Fitting an antibody to a charged site on a DUF2845 protein

How does an antibody hold a surface where acidic and basic side chains sit side by side, among exposed backbone and a little hydrophobic ground? Every polar group it buries gives up water and needs a partner in return. That was the problem posed to an antibody Fv by the DUF2845 domain-containing protein of Pseudolysobacter antarcticus. The structures and binding effects we will discuss, however plausible, were computed rather than measured.

The target sequence: MFTLSSAALADSIRIGNHLIATGDSAGHVIDLVGKPDRKSHAAKKKGETSGERWEYNRDHKTIVVTIRDGLVTTINQHAN

The starting antibody: VH: QVQLQETGGGLVQPGASMKLSCKASGFSLTDYNIYWVRQRPGQGLEWVAWISHLTGATDYNDKVKGRATITRDTSSNTAYLQMSSLTSEDTAVYYCARRRSNDVYWGQGTTVTVSS VL: DIVLTQTPLTLPVSPGQRATISCRASQSLLEYGYNDLQWYQQKPGQPPKLLVYWATKLESGVPARFSGSGSGTDFTLTIHPVEPEDFATYFCQQDDYNRYTFGGGTKLEIK

Modelled complex:
């Protein structure tokens, strides 16, 4: 198993005992794993709606979930 | 056990600078965002600054922007708040805090008194 | 920044009675089906203690006599029945992209 020292893109990730996946609603993420540790604005490409980056610091990793139109669009993780 | 210990408070003259320390134990600063929040005597709470555990990105209350700097030293597991050009409006108890989701841990605070 | 206005500033009550504390936000705090509004208790010489998060959810270990309600811009903390240990100052707090603001506080006093 490779451990990446930089961001790694995923379709889903486990935060604690809960699975979070692209396509999940923002409300679902909040219900399962709680308020993000930090929110920031996501980069906006031409034609895209405004987005948010939600950081979750768990198990010495930081998981970044991007929310657009109320849905998870990307998942990245970083080693702390 | 988790502990946040603020030091560096005391009496300072108007126009001087200060540097407050927030020593963390029981967890690593690489895993938690750190916030500084202050409370003036008999007043409410006011957020001052925060620093990201991941990138080191910072943000500040507009009242202190330009004269405040939040930093951290992961090797000593200590966060800092520096402020310059102090006035009586900066007299307060200064708390550091860590947060993960709705789980917030506060230090006991250190008192800064700016008197003419 | 988002302004939080608390009323009343001082609330005299007797033990056993109901206390109701209001917080009004300068703009809606509703995001994705939740309201990012916290309630804290603070006693003299102590740091704040979280009671309620997301307007209505009780923090672990907080007695059931505390409850939060409201949505959008209008929020309420209710204490019923008030116990002697509940005399303290209460603050609401919001989080706008890690920029926190707090209400001015409500001091709950023995009547």
């Amino acid at each position: 198993m490779f451990t990446l020292s930089s961001a790694a893109l995923a379709d889903s990730i486990r935060i604690g005992n809960h699975l979070i996946a692209t396509g999940d609603s923002a409300g679902h993420v909040i219900d399962l794993v709680g308020k993000p540790d930090r929110k920031s604005h996501a980069a906006k490409k031409k034609g895209e709606t405004s987005g948010e980056r939600w950081e979750y610091n768990r198990d010495h990793k930081t998981i970044v979930v991007t929310i657009r139109d109320g849905l998870v669009t990307t998942i990245n993780q970083h080693a702390n | 056990q988790v502990q946040l210990q603020e030091t560096g408070g005391g009496l300072v003259q108007p126009g001087a600078s200060m540097k407050l320390s927030c020593k963390a134990s029981g967890f690593s600063l690489t895993d938690y965002n750190i916030y500084w929040v202050r409370q003036r005597p008999g007043q409410g709470l006011e957020w001052v600054a925060w620093i990201s555990h991941l990138t080191g990105a910072t943000d500040y209350n507009d009242k202190v922007k330009g004269r405040a700097t939040i930093t951290r030293d992961t090797s000593s597991n200590t966060a800092y708040l520096q402020m310059s050009s102090l006035t009586s409006e900066d007299t307060a108890v200064y708390y550091c805090a860590r947060r993960r989701s709705n789980d917030v841990y506060w230090g006991q605070g250190t008192t800064v008194t700016v008197s003419s | 920044d988002i302004v939080l206005t608390q009323t009343p500033l001082t609330l005299p009550v007797s033990p056993g009675q109901r206390a109701t504390i209001s917080c009004r936000a300068s703009q809606s705090l509703l995001e994705y089906g939740y309201n990012d509004l916290q309630w804290y208790q603070q006693k003299p010489g102590q740091p704040p203690k979280l009671l309620v998060y997301w307007a209505t959810k009780l923090e672990s270990g907080v007695p059931a006599r505390f409850s939060g309600s409201g949505s959008g811009t209008d929020f309420t903390l209710t204490i019923h029945p008030v116990e002697p240990e509940d005399f303290a100052t209460y603050f609401c707090q919001q989080d706008d992209y890690n920029r926190y603001t707090f209400g001015g506080g409500t001091k709950l006093e023995i009547k």

Numbering runs sequentially along each chain. Each round began from the baseline, the best design so far, and its mutations were carried forward only if they improved on it.

Round one put glutamine in place of heavy-chain Asn33 and Ala57, and threonine in place of light-chain Tyr32. The prediction classed this mutant as strongly affinity-reducing. Asn33 had hydrogen-bonded to the backbone of target Asp37, Ala57 had lacked a steady partner, and Tyr32 had nestled against target Ala26, Trp54, Ile67 and Gly70. Threonine was perhaps too small for that patch, but no reliable structure emerged to show it.

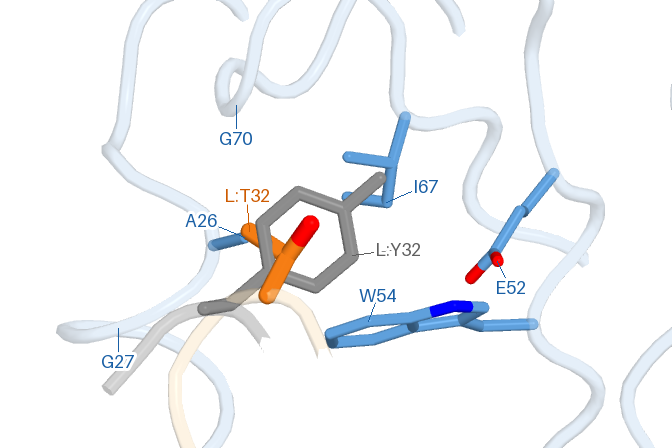
Threonine (orange, new) in place of light-chain Tyr32 (gray, old), with target Ala26, Trp54 and Ile67 in blue. These views use one predicted model apiece and draw its polar contacts as dashes; only those that persist from model to model count as bonds in the text.

In round two, the binder was altered by alanine in place of heavy-chain Ser101, in CDR-H3. Its predicted grip stayed about the same. A hydrogen bond to the backbone of target Lys35 vanished, while the residue's own backbone still bonded to target Asp37. The hydroxyl seemed dispensable.

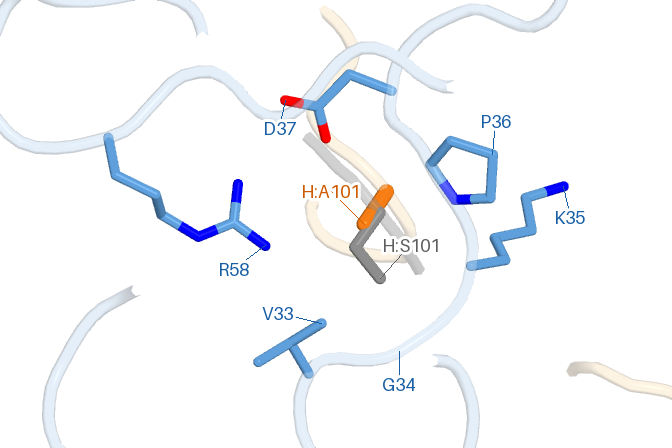
Alanine in place of heavy-chain Ser101, with target Lys35 and Asp37.

In round three, with threonine in place of heavy-chain Asn102 and glutamine in place of light-chain Glu59, predicted affinity was neither gained nor lost. Neither position engaged the target steadily, before or after.

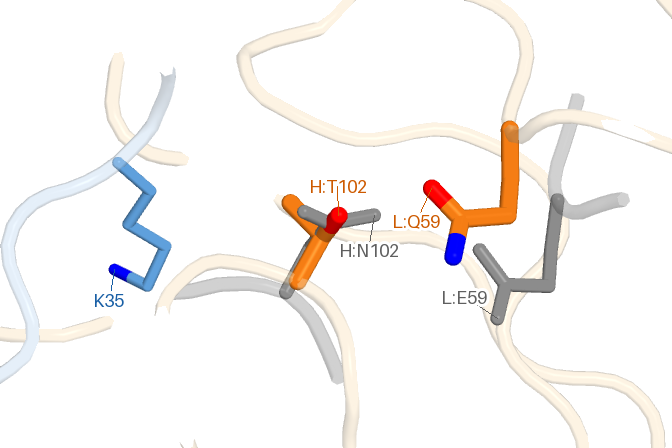
Threonine in place of heavy-chain Asn102 and glutamine in place of light-chain Glu59, with target Lys35.

Round four put phenylalanine in place of heavy-chain Leu54 and aspartate in place of heavy-chain Ala57, both in CDR-H2. The computed effect on binding was positive. Phenylalanine lay against target Thr62 and His78, as leucine had. Aspartate added a salt bridge to target Arg38, which also gained a hydrogen bond with heavy-chain Thr55. Charge pairing plausibly helped, though it was not tested alone. Both mutations entered the baseline.

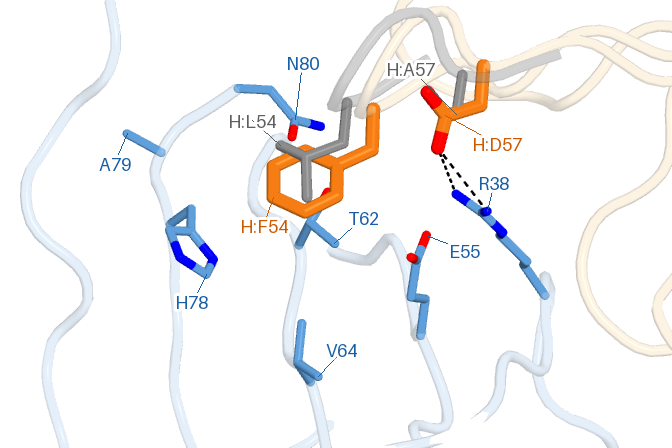
Phenylalanine and aspartate in place of heavy-chain Leu54 and Ala57, with target Arg38, Thr62 and His78.

Round five's mutant, with histidine in place of heavy-chain Arg99 and glutamate in place of light-chain Asp36, was predicted to be affinity-reducing. Glutamate preserved the salt bridge to target Lys35, but histidine lost arginine's hydrogen bonds to the backbone of target Pro36 and Asp37. Arginine's reach may have outweighed its repulsion from nearby Lys35.

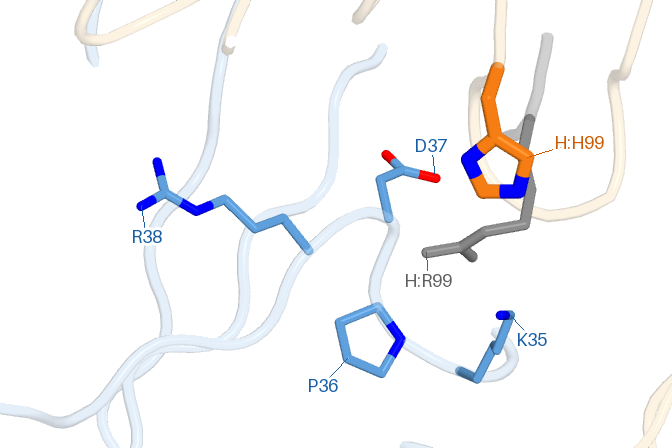
Histidine in place of heavy-chain Arg99, with target Lys35, Pro36 and Asp37.

Round six altered the binder with arginine in place of heavy-chain Asp31, aspartate in place of heavy-chain Asn33, and glutamate in place of light-chain Trp54. Its modelled grip loosened. Position 31 gave up hydrogen bonds to target Asn57, His60 and Asn80. Position 33, stripped of its amide donor, released the backbone of target Asp37. Glutamate still met target Lys35, but lacked the ring that had covered target Ile30 and Gly34.

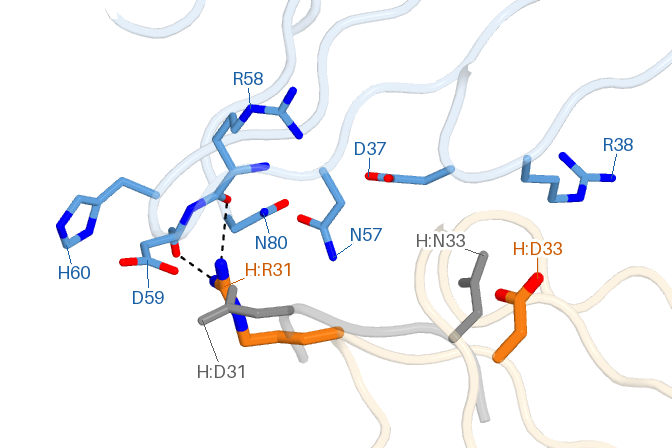
Arginine and aspartate in place of heavy-chain Asp31 and Asn33, with target Asp37, His60 and Asn80.

In round seven, with leucine in place of heavy-chain Phe54 and asparagine in place of light-chain Tyr97, computed affinity was essentially unchanged. Leucine kept target Thr62 but left His78. Asparagine surrendered tyrosine's contacts with target Ser40, His41 and Glu52, yet bonded to the backbone of target Lys39, perhaps in compensation.

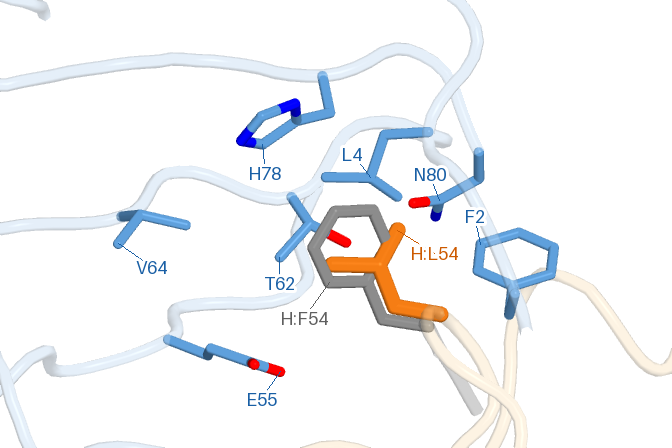
Leucine in place of heavy-chain Phe54, with target Thr62 and His78.

In round eight, the predicted effect of leucine in place of light-chain Asn98 was negative. This CDR-L3 residue still leaned on target Arg38, but its hydrogen bond to the backbone of target Asp37 was gone. With nothing else mutated, that suggested a need for a polar group here.

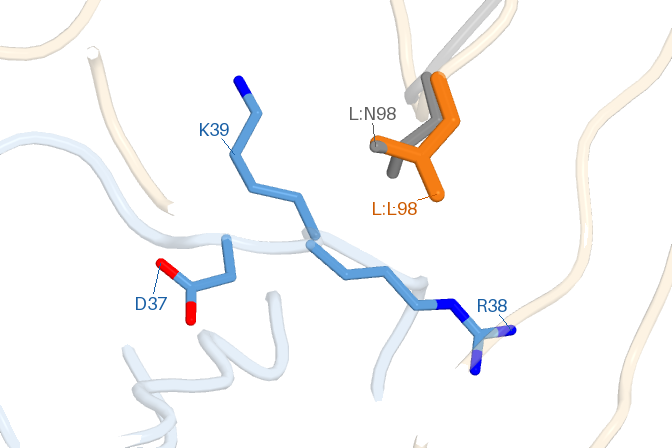
Leucine in place of light-chain Asn98, with target Asp37, Arg38 and Lys39.

Round nine combined tyrosine in place of heavy-chain Phe54, tryptophan in place of light-chain Asp36, and lysine in place of light-chain Asn98. The predicted classification was strongly affinity-reducing. The complex could not be placed with confidence, so we can only infer causes: an acid paired with target Lys35 was removed, and a positive charge was introduced where asparagine had touched target Arg38.

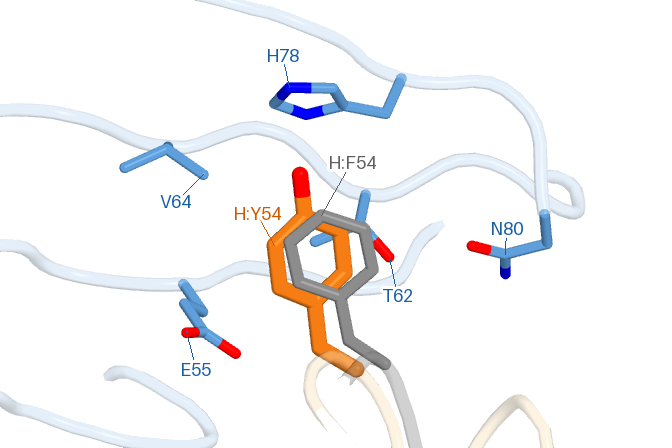
Tyrosine in place of heavy-chain Phe54, laid onto the earlier design's pose, with target Thr62 and His78.

In round ten, the binder received asparagine in place of heavy-chain Ser52 and serine in place of heavy-chain Thr55. Its predicted grip tightened. Ser52 had only grazed target Glu55, whereas the longer asparagine hydrogen-bonded to it. Position 55 lost its bond to target Arg38, and heavy-chain Asp31 lost those to target His60 and Asn80, so the contacts offered no simple explanation. This pair joined the baseline.

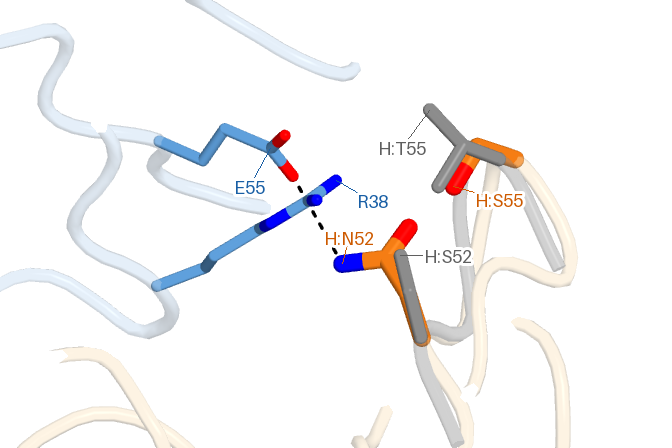
Asparagine and serine in place of heavy-chain Ser52 and Thr55, with target Arg38 and Glu55.

In round eleven, as a result of isoleucine in place of heavy-chain Asn33, in CDR-H1, predicted affinity was gained. A hydrogen bond to the backbone of target Asp37 gave way to faint contact with target Asp37 and Arg38. Meanwhile, light-chain Asn98 recovered its bond to that backbone, lost the round before. Perhaps a modest hydrophobe suited the spot once the backbone had another partner. Isoleucine was carried forward.

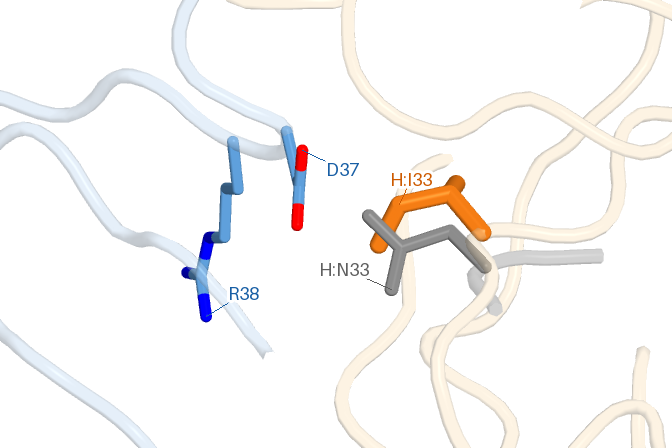
Isoleucine in place of heavy-chain Asn33, with target Asp37 and Arg38.

Round twelve put phenylalanine in place of heavy-chain Ile33, tryptophan in place of light-chain Tyr34, and aspartate in place of light-chain Tyr97. The modelled effect on binding was strongly negative. Phenylalanine pressed against target Asp37 and Arg38, and tryptophan reached target Lys35, but the tyrosines' hydrogen bonds to target Asp31 and Glu52 disappeared. The new aspartate paired with target Arg38 while heavy-chain Asp57 let go of it, so the salt bridge had apparently just changed hands.

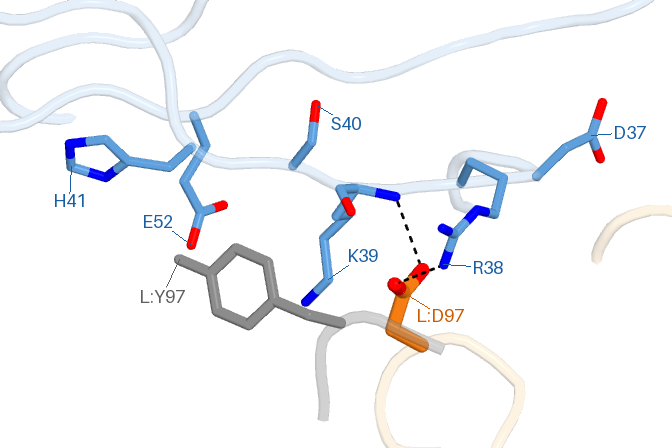
Aspartate in place of light-chain Tyr97, with target Arg38, Lys39 and Glu52.

Round thirteen's mutant carried lysine in place of heavy-chain Arg100 and phenylalanine in place of light-chain Tyr34, and was computed to be affinity-reducing. Lysine, like arginine, lay against target Arg58. Phenylalanine retained target Ile30 but could not hydrogen-bond to target Asp31. These small differences did not clearly explain the decline.

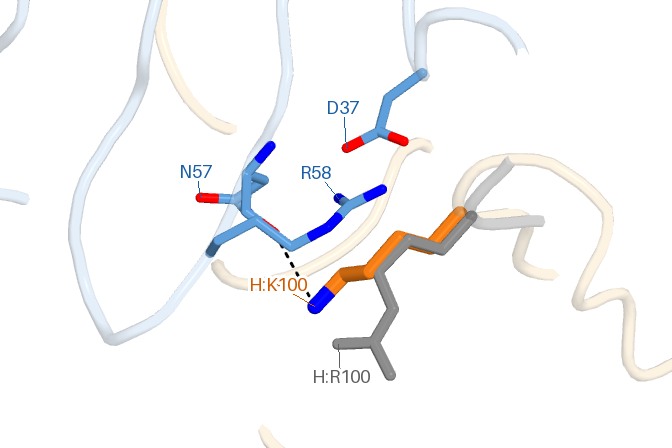
Lysine in place of heavy-chain Arg100, with target Asp37 and Arg58.

Round fourteen altered the binder with phenylalanine in place of heavy-chain His53, leaving its expected grip much as it was. By then the histidine had no lasting target contact, and phenylalanine found none either.

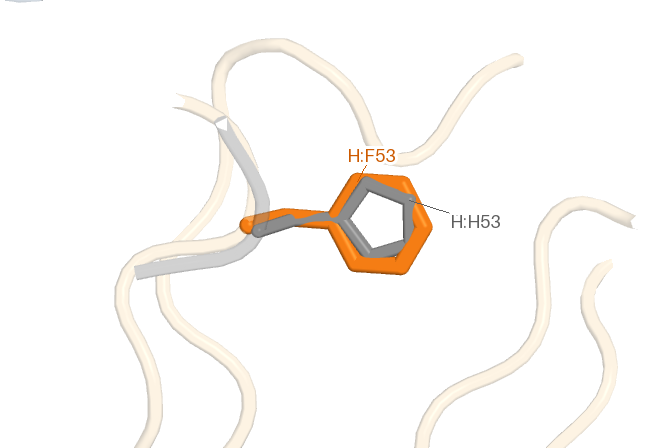
Phenylalanine in place of heavy-chain His53, with no target residue near enough to draw.

Round fifteen brought histidine in place of heavy-chain Asn102, phenylalanine in place of light-chain Tyr32, and asparagine in place of light-chain Tyr97. Predicted affinity fell as a result. Histidine lost a glancing contact with target Lys35, phenylalanine covered the same hydrophobic patch as tyrosine, and asparagine again abandoned target Ser40, His41 and Glu52. Since round seven had tolerated that asparagine, context or the accompanying mutations probably mattered.

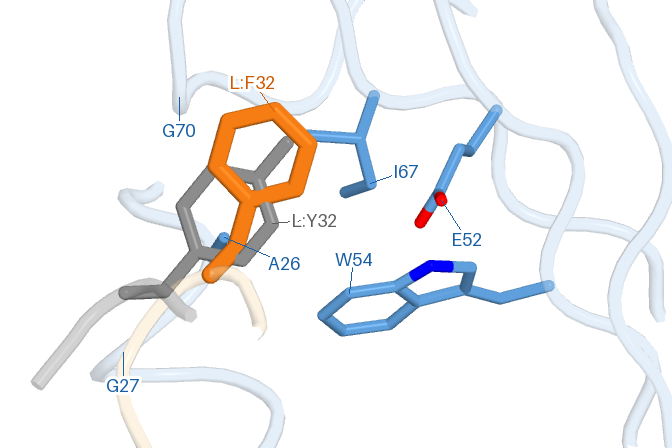
Phenylalanine in place of light-chain Tyr32, with target Ala26, Trp54 and Ile67.

In round sixteen, the computed effect of asparagine in place of heavy-chain Asp31 was neutral. Acid and amide both rested against target Asn57, suggesting that the charge contributed little in this baseline.

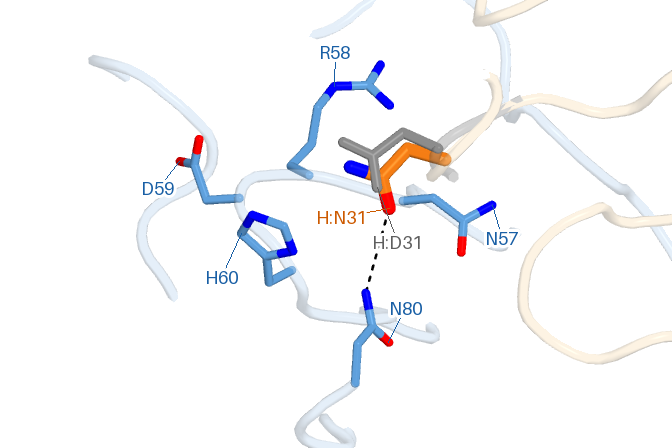
Asparagine in place of heavy-chain Asp31, with target Asn57 and His60.

Round seventeen put leucine in place of heavy-chain Phe54, glutamate in place of heavy-chain Asp57, and leucine in place of light-chain Tyr34. The prediction classed it as affinity-enhancing. Phe54 had by then touched only target Asn80, while its replacement also met target Asn57, His60 and Lys61. Glutamate kept the salt bridge to target Arg38, despite approaching target Glu55. Light-chain Leu34 held target Ile30 without tyrosine's bond to target Asp31. A closer fit around the target's His60 loop may have helped, and all three mutations entered the baseline together.

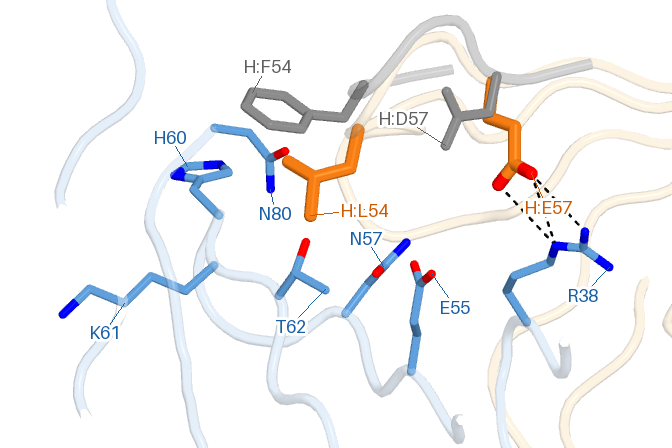
Leucine and glutamate in place of heavy-chain Phe54 and Asp57, with target Arg38, His60 and Lys61.

In round eighteen, the binder took aspartate in place of heavy-chain Glu57 and tyrosine in place of heavy-chain Arg100. Its predicted grip loosened sharply. Tyrosine stayed against target Arg58 without arginine's like charge, but the shorter acid lost target Arg38. Aspartate had made that salt bridge in earlier baselines, so length alone was an unlikely explanation.

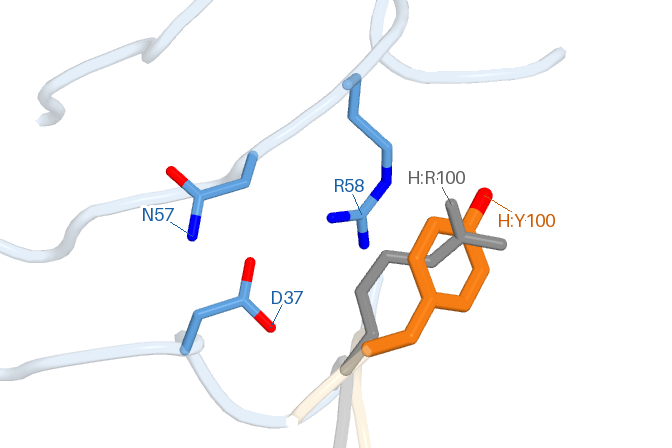
Tyrosine in place of heavy-chain Arg100, with target Asp37, Asn57 and Arg58.

The best design overall came from round seventeen, with a confidently modelled interface and predicted binding far better than at the start. It carried new residues at heavy-chain Ile33, Asn52, Ser55 and Glu57, and at light-chain Leu34.

Its sequence: VH: QVQLQETGGGLVQPGASMKLSCKASGFSLTDYIIYWVRQRPGQGLEWVAWINHLSGETDYNDKVKGRATITRDTSSNTAYLQMSSLTSEDTAVYYCARRRSNDVYWGQGTTVTVSS VL: DIVLTQTPLTLPVSPGQRATISCRASQSLLEYGLNDLQWYQQKPGQPPKLLVYWATKLESGVPARFSGSGSGTDFTLTIHPVEPEDFATYFCQQDDYNRYTFGGGTKLEIK

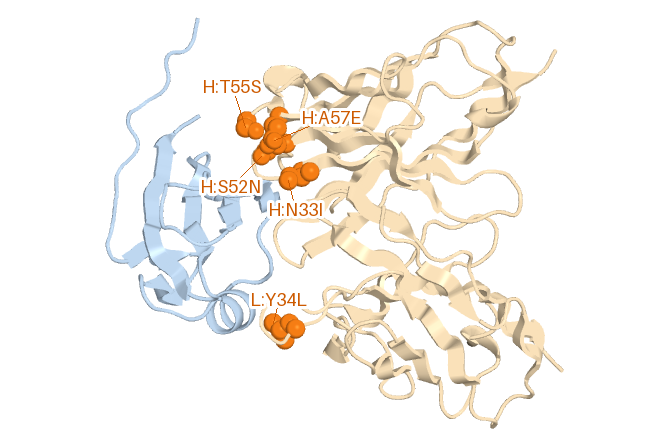
The final complex, with the target pale blue, the binder pale orange, and side chains that differ from the start as orange spheres.

So what did this target want? The predictions favored polar partners along its stretch from Lys35 to Lys39. Acids met the basic side chains: light-chain Asp36 and Asp95 at target Lys35, heavy-chain Glu57 at target Arg38, and light-chain Glu31 at target Lys39. Hydrogen-bond donors, notably heavy-chain Arg99 and light-chain Asn98, met the backbone, with a medium-sized hydrophobe alongside at heavy-chain position 33.

Around that core, the favored design set a ring at light-chain position 32 against target Trp54 and Ile67, light-chain Leu34 and Trp54 over target Ile30, light-chain Tyr97 beside target His41 and Glu52, and heavy-chain Leu54 against the target's His60 loop.

The predictions argued most directly against a hydrophobic replacement for light-chain Asn98. More tentatively, because those mutations came in groups, they disfavored replacing heavy-chain Arg99 or Arg100, shrinking light-chain Tyr32, or breaking the existing salt bridges to target Lys35 and Arg38. A like charge nearby was not, by itself, a reason to remove a side chain.